The starting design is an 86-residue helical minibinder set against a DUF1330 domain-containing protein from Betaproteobacteria. All structures and binding outcomes here come from computation rather than experiment.

Target sequence: MPAYYVGTIQVTNVEIWQQYVSQVGATIEAYGGEVMFRGTRDSGPLPAVRSGSRLIVVLRFVDEGAASRWHESADYQRLVPLRDAGAEVSLMLYSGAT

Starting design: SEVEKVKSLIRKNFSKEDAKILEEMVNYVKEKYGEEKLSAFAGDDPDVLFEAWQYVVDNADSKDKKETNKRIGSIIKSLQKKLKKQ

This is the structural model for those sequences.
């Protein structure tokens, strides 16, 4: 039922990333989504955490349709160049188990 | 201590208002990650720096968030220059 976008993020340019973050929220809200939380992975267990993304974000949508429409929207897609200029991002869609 | 060294440099080089913002970010990083992560302010860890930056913006009044964000952007650049000079 609920769908979740889980993003793993390695910031490469803090100013550009902050610009993206300040704008992306409105695009999420337009499709009924919300930021469930933002988090940071600490060092974690060696050696499984030698590199890679340190930040995580979880977005919740009412269903996969809403999540896909947000992701495909012109308003979000217009921000993707800014997103990618500020960070290395992996964004994966998951279905909630209910 | 590394916290005291960073805070001293901040107080010497920034206005009272800017120093308050920067020290809030320093306190956040120290409390969550410890003193060893203060190197994030020199640019060594952009993820940690962003987290501290976002923490201050999130805690600002909603009408002030844009101005707070812009202010942090400029003072962080200045702080990084001073830290790398060492």
């Amino acid at each position: 039922m609920p769908a979740y976008y889980v993003g793993t993020i390695q910031v490469t340019n803090v100013e550009i990333w902050q610009q993206y973050v300040s704008q992306v929220g409105a695009t999420i809200e337009a499709y009924g989504g919300e930021v469930m939380f933002r988090g940071t992975r600490d060092s974690g267990p060696l050696p499984a955490v030698r590199s890679g993304s340190r930040l995580i974000v979880v977005l919740r949508f009412v269903d996969e349709g809403a999540a896909s429409r947000w992701h495909e929207s012109a308003d979000y897609q217009r921000l993707v160049p800014l997103r990618d200029a500020g960070a290395e991002v992996s964004l994966m869609l998951y279905s909630g188990a209910t | 201590s590394e916290v005291e060294k960073v805070k001293s440099l901040i107080r010497k080089n920034f206005s009272k208002e800017d120093a308050k913002i920067l020290e809030e970010m320093v306190n956040y990083v120290k409390e969550k990650y410890g003193e060893e992560k203060l190197s994030a302010f020199a640019g060594d860890d952009p993820d940690v720096l962003f987290e501290a930056w976002q923490y201050v913006v999130d805690n600002a009044d909603s009408k002030d968030k844009k101005e707070t964000n812009k202010r942090i952007g400029s003072i962080i650049k200045s702080l990084q220059k001073k830290l790398k000079k060492q």

The binder's fourth helix lies across a target helix and the neighbouring strands. Binder P46, L49, F50 and W53 supply nonpolar contacts to a surface made up of target V11, V14, E15, W17, Q18, V21 and L55. On the same helix, D47, E51 and Q54 make hydrogen bonds. From the fifth helix, N69 reaches target Q18 and K77 pairs with target E15, while D45, in a loop, pairs with target R54. Each mutant is compared with the reference, the best design up to that point.

## Q54D

Binder Q54, on the fourth helix, hydrogen-bonds to target Q18. Where Q54D is made, predicted affinity is preserved. The aspartate forms a salt bridge with target R38 instead, and binder D47 loses its hydrogen bond to target Q10. The gains and losses seem to cancel, and the reference keeps Q54.

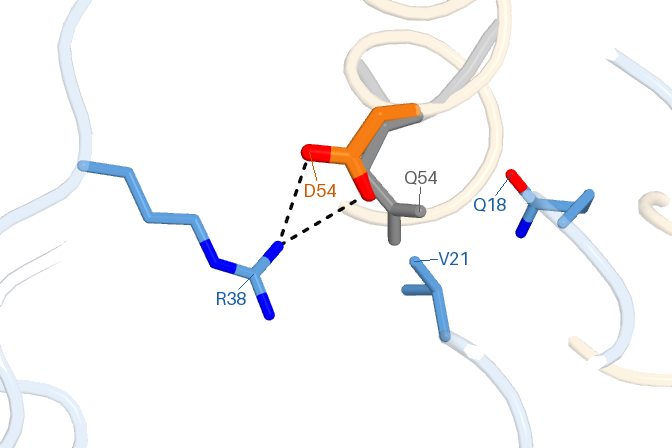
Q54D beside target Q18, V21 and R38, with the old side chain gray, the new one orange and target residues blue. These views use one predicted model apiece and draw its polar contacts as dashes; the description keeps to bonds found in a majority of the models.

## D47I

Binder D47 hydrogen-bonds to target Q10 and the backbone of V11, and rests against both, as well as R54 and L55. What D47I does to modelled binding is weaken it. The mutant has no dependable placement. Isoleucine cannot hydrogen-bond through its side chain, which may leave the target backbone without a partner.

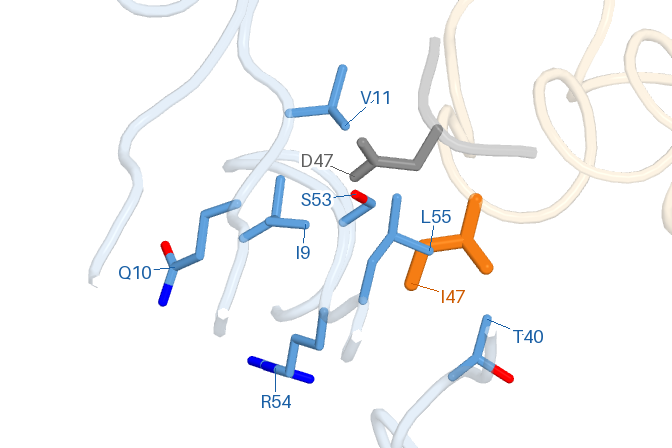
D47I among target Q10, V11, R54 and L55.

## E51W

Binder E51 lies against target T40, a strand residue, and hydrogen-bonds to it. Against the reference, E51W likely loses on predicted binding. Its position on the target is uncertain, but a rigid indole may be too bulky for a spot that holds a flexible, polar chain.

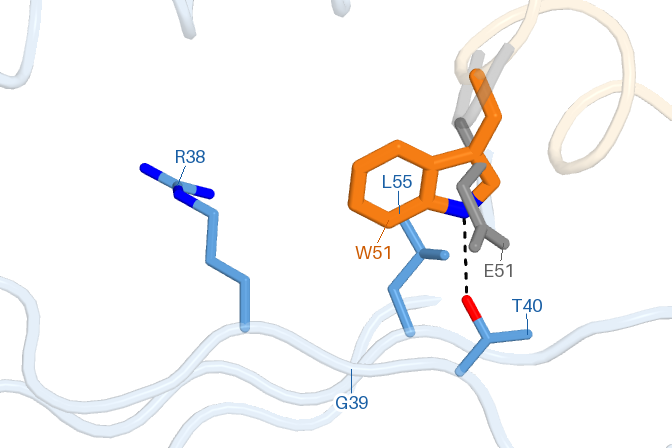
E51W near target R38, T40 and L55.

## D47W

This substitution puts a large aromatic in place of the binder aspartate that bonds to target Q10 and V11. Where D47W is made, computed affinity stays about level. The pose is unreliable, so the tie is doubtful and has no explanation in the contacts. D47 stays.

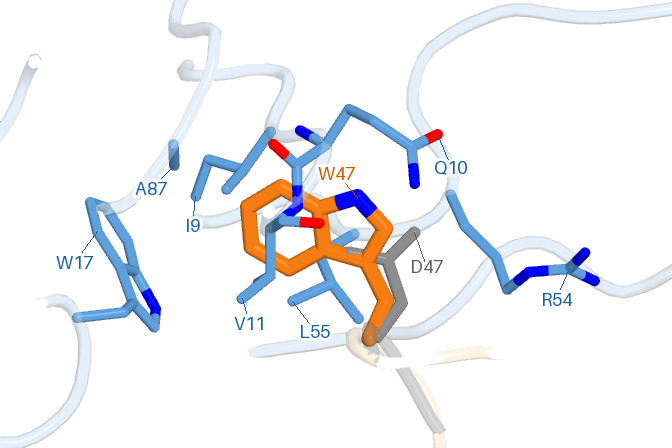
D47W, overlaid on the earlier design's pose, with target Q10, V11, W17, R54 and L55.

## F50Y

Binder F50 sits mid-interface against target W17, Q18, V21 and L55. What F50Y does to predicted binding is weaken it. No trustworthy pose emerges. The added hydroxyl may be awkward to accommodate on this largely nonpolar patch, at least in this design.

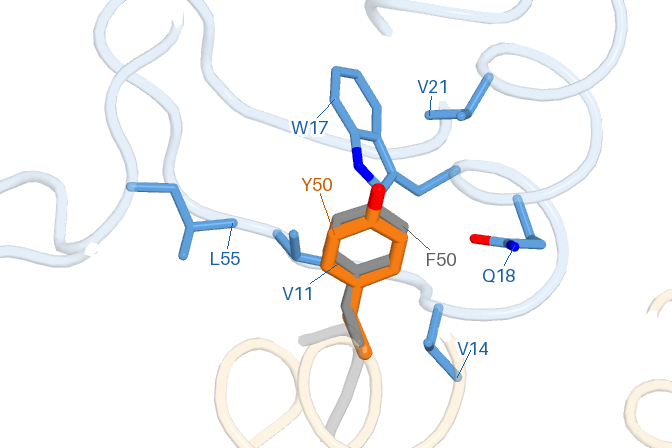
F50Y facing target W17, Q18, V21 and L55.

## D47T

Here the binder aspartate beside target Q10, V11, R54 and L55 gives way to a small, uncharged residue. Against the reference, D47T likely wins on modelled binding. Threonine hydrogen-bonds to the backbone of target V11 and S53 and nestles against those residues, R54 and L55. Binder D45 loses its salt bridge with target R54, but binder K37 also stops sitting near that like charge.

Threonine branches as isoleucine does, yet its hydroxyl can satisfy the backbone, which plausibly explains their different results. D47T enters the reference.

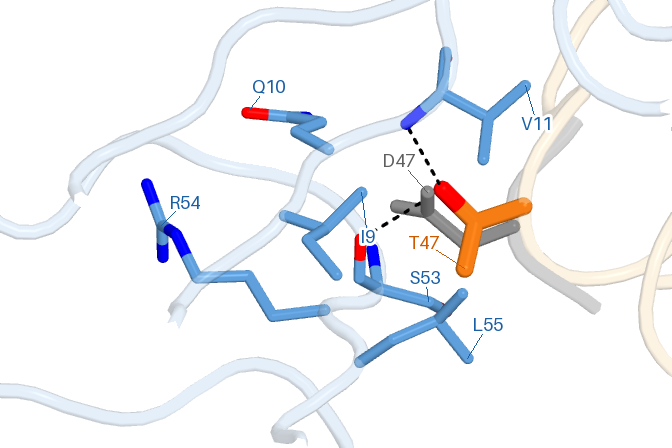
D47T with target V11, S53, R54 and L55.

## N69T

Binder N69, on the fifth helix, touches and hydrogen-bonds to target Q18. Where N69T is made, expected affinity is preserved. Threonine keeps the contact without the hydrogen bond, suggesting that the bond contributes little. The reference retains N69.

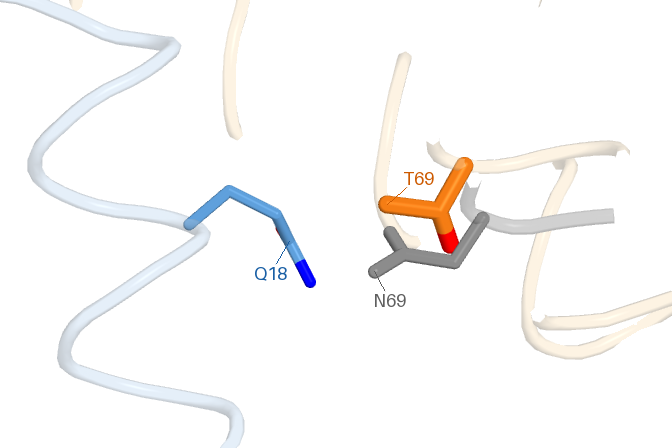
N69T next to target Q18.

## K37R and G73D

Binder K37, on the third helix, only grazes target S53, and G73, on the fifth, just reaches target E15. What K37R and G73D together do to computed binding is weaken it. The mutant cannot be placed with confidence. An aspartate near E15 could be repelled, but neither substitution is tested alone, so the cause stays open.

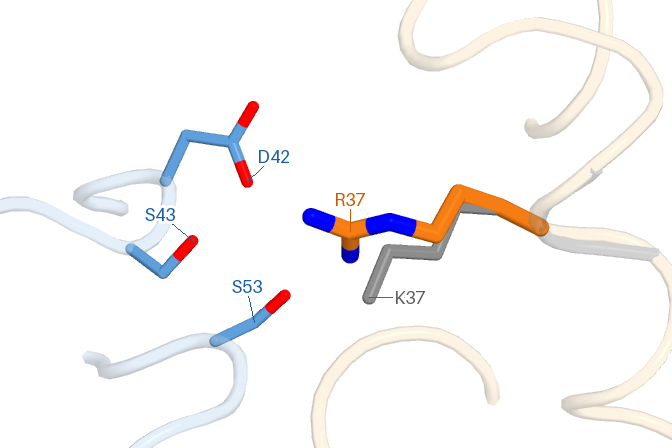
K37R, overlaid on the earlier design's pose, near target D42, S43 and S53.

## K37F and F50Y

Binder K37 brushes target S53, while F50 covers target W17, Q18, V21 and L55. Against the reference, K37F with F50Y likely ties on predicted binding. F37 finds target V49 and R50, and Y50 lies on target V11, V14, W17, Q18 and L55. Meanwhile binder E51 loses its hydrogen bond to target T40, and binder N69 lets go of target Q18.

The new packing may offset those losses. F37 cannot be credited with rescuing the tyrosine, because the earlier F50Y mutant also lacked T47. Neither substitution is kept.

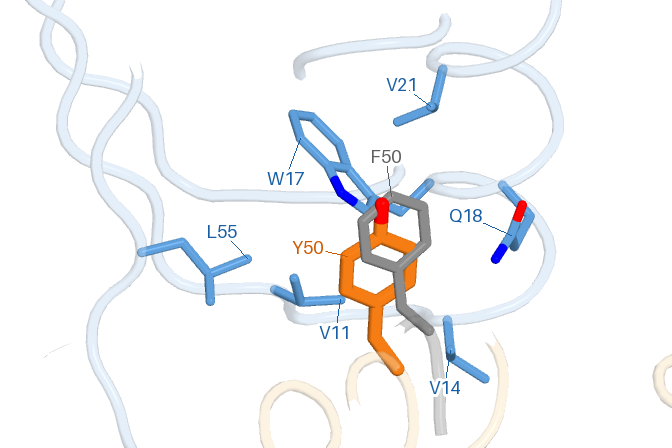
F50Y with target V11, V14, W17, Q18 and L55.

## K77I

Binder K77 lies along target E15 and forms a salt bridge with it. Where K77I is made, predicted affinity drops sharply. The modelling settles on no convincing pose. A likely reason is that isoleucine removes the countercharge and offers the glutamate only hydrocarbon.

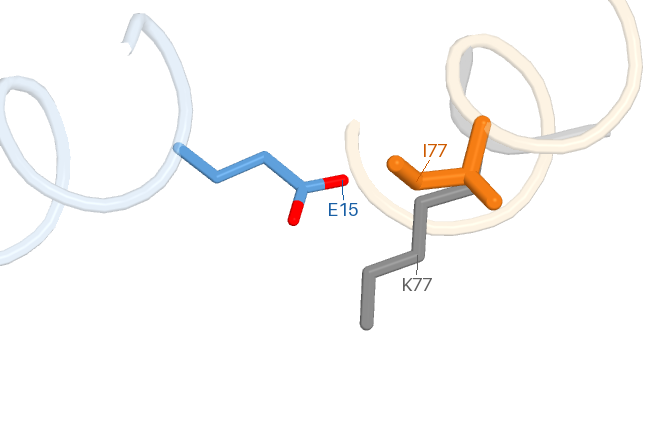
K77I, overlaid on the earlier design's pose, opposite target E15.

## E51H

In this reference, binder E51 hydrogen-bonds to target T40 and touches both T40 and L55. What E51H does to modelled binding is weaken it greatly. The arrangement of the complex is uncertain. As with tryptophan, a stiff, uncharged ring may be a poor stand-in for glutamate against these strands.

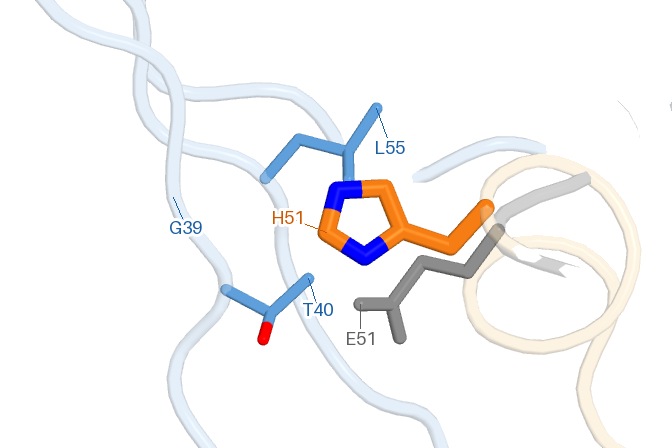
E51H beside target G39, T40 and L55.

## E51L and W53L

Binder E51 meets target T40 and L55, and W53 spreads over target V14, E15 and Q18. Against the reference, E51L with W53L likely loses on predicted binding, and by a wide margin. There is no reliable pose to inspect. The pair removes both a polar contact and a broad aromatic surface, and either or both could be responsible.

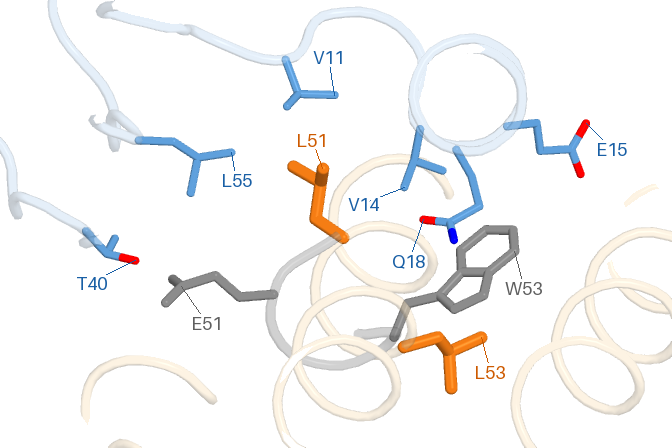
E51L and W53L, overlaid on the earlier design's pose, with target V14, E15, Q18, T40 and L55.

## N69H

The binder asparagine that touches and bonds to target Q18 becomes histidine. Where N69H is made, computed affinity falls steeply. The binder's placement is left in doubt. Since threonine is tolerated without a hydrogen bond, the ring's size or shape is a likelier problem than a missing bond.

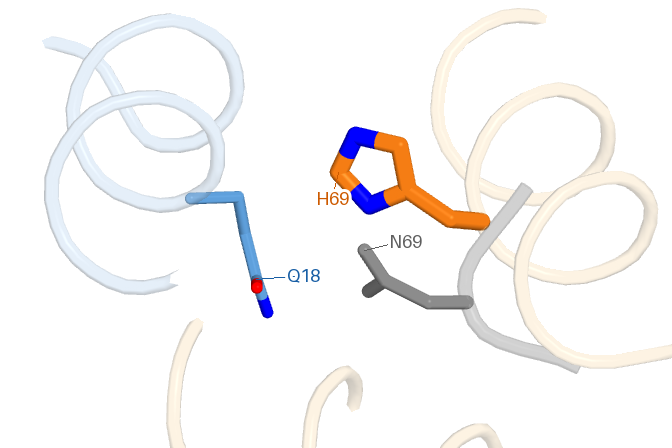
N69H alongside target Q18.

## F50L

Leucine keeps binder position 50 nonpolar but removes the ring that meets target W17, Q18, V21 and L55. What F50L does to expected binding is weaken it severely. No firm pose results. The smaller side chain probably covers too little of the patch, so hydrophobicity alone seems insufficient.

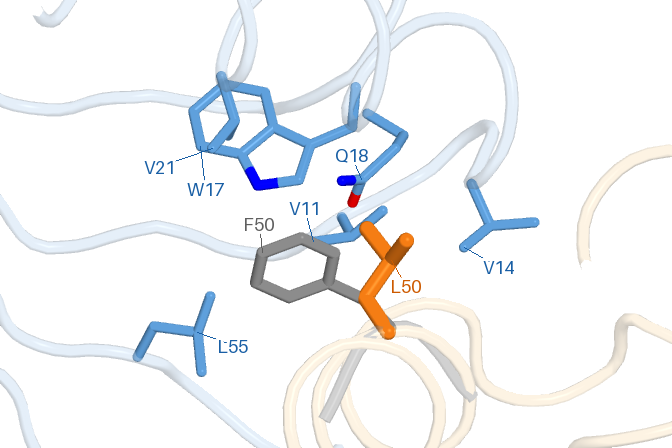
F50L, overlaid on the earlier design's pose, facing target W17, Q18, V21 and L55.

## F50W

The same binder phenylalanine, over target W17, Q18, V21 and L55, is exchanged for a larger ring system. Against the reference, F50W likely wins on predicted binding, and by a wide margin. The indole keeps target W17, Q18 and V21 and extends to V11 and V14, giving up L55. Binder T47 loses its packing on target V11 and its bond to the S53 backbone, and binder E51 loses its bond to target T40.

Broad aromatic coverage apparently outweighs those losses. That reading fits the poor result with leucine, and with tyrosine, which adds a polar tip but no larger ring. F50W joins D47T in the reference.

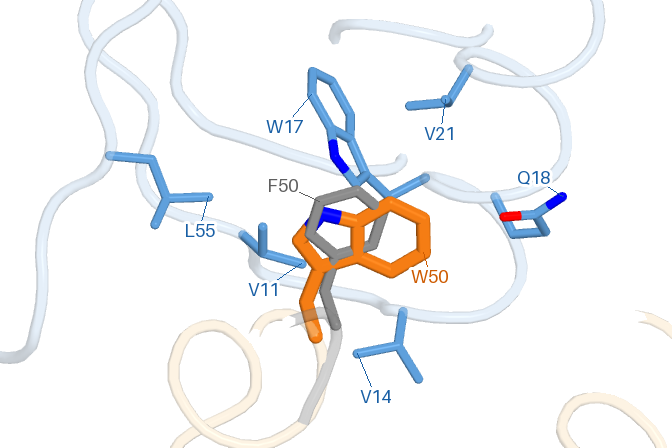
F50W against target V11, V14, W17, Q18 and V21.

## P46L

Binder P46, at the start of the fourth helix, rests on target V11 and T12. Where P46L is made, modelled affinity plunges. The mutant's pose is unresolved. Proline is compact and suits a helix's first turn, so leucine may crowd the target or loosen the backbone leading into T47.

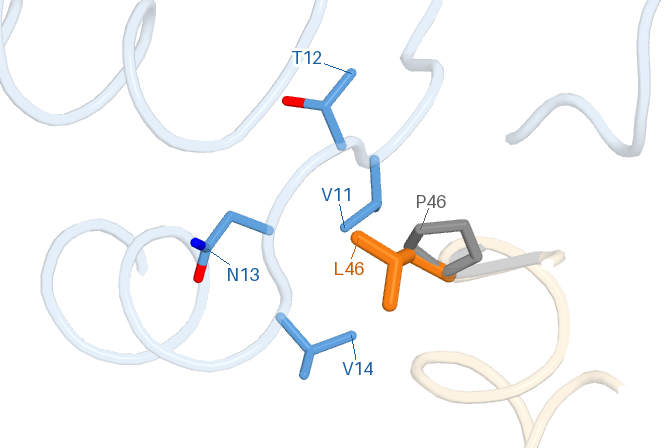
P46L, overlaid on the earlier design's pose, near target V11, T12, N13 and V14.

## D45S

Binder D45, in the loop before the fourth helix, now has no lasting contact with the target. What D45S does to computed binding is weaken it. Serine makes no consistent contact either, so the contacts do not explain the loss. The aspartate might help by stabilizing the start of the helix or through longer-range charge effects.

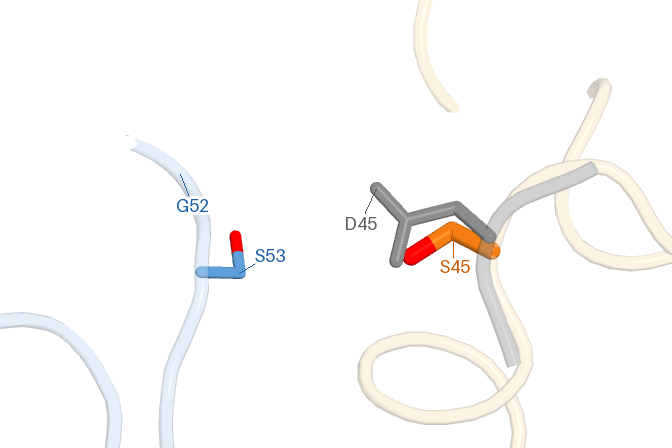
D45S near target G52 and S53.

## I76Q and Q80M

Binder I76 and Q80 are on the fifth helix, and neither regularly touches the target. Against the reference, I76Q with Q80M likely wins on predicted binding. Q76 just skims target V14 and E15, M80 stays clear, and binder K77 no longer packs against target E15. These contacts hardly account for the gain, and neither substitution can be credited alone. Both enter the reference.

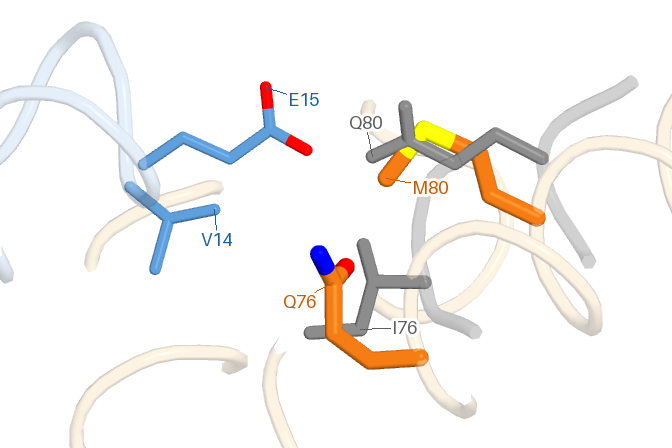
I76Q and Q80M with target V14 and E15.

## Y28F

Binder Y28, on the second helix, makes no persistent target contact. Where Y28F is made, predicted affinity is preserved. Phenylalanine also stays off the target, so the hydroxyl appears to matter little to the interface. Y28 is retained.

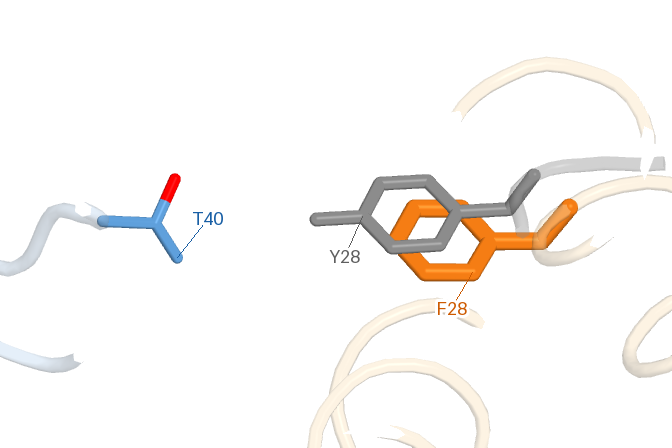
Y28F in the vicinity of target T40.

## The resulting design

The best design overall carries D47T, F50W, I76Q and Q80M. It is predicted to bind far better than the starting design, and its interface is modelled with confidence.

Final design: SEVEKVKSLIRKNFSKEDAKILEEMVNYVKEKYGEEKLSAFAGDDPTVLWEAWQYVVDNADSKDKKETNKRIGSIQKSLMKKLKKQ

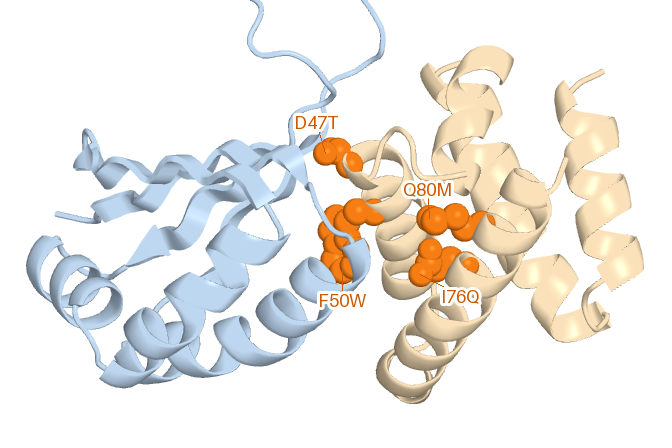
The whole final complex, with the target pale blue, the binder pale orange and side chains that differ from the start as orange spheres.

## What the target wants

The predictions favor an interface carried by the binder's fourth helix, with a large aromatic at position 50. Tryptophan does best there, covering target V11, W17, Q18 and V21 in the final model. Leucine is strongly disfavored, and tyrosine brings no gain. Around it, binder L49 and W53 cover target V14, with W53 also on Q18, although neither is tested alone.

At the start of that helix, the predictions favor compact residues: P46 against target V11 and T12, and a threonine at 47 whose hydroxyl can bond to the V11 backbone. They also favor keeping binder D45, despite its lack of contact. Glutamate is preferred to either ring tried at 51, where it lies on target T40 and L55, apparently without needing its hydrogen bond. In the final model, binder K32 bonds to T40 instead.

On the fifth helix, position 69 favors a small polar side chain beside target Q18, asparagine or threonine rather than histidine. Lysine is strongly preferred to isoleucine at 77, although its pairing with target E15 is not among the final model's contacts. Q76 and M80 are favored as a pair, for reasons the contacts leave open. Overall, the predictions favor broad aromatic packing at the centre, and disfavor leucine at 46, rings at 51 and 69, and isoleucine in place of the polar residues at 47 and 77.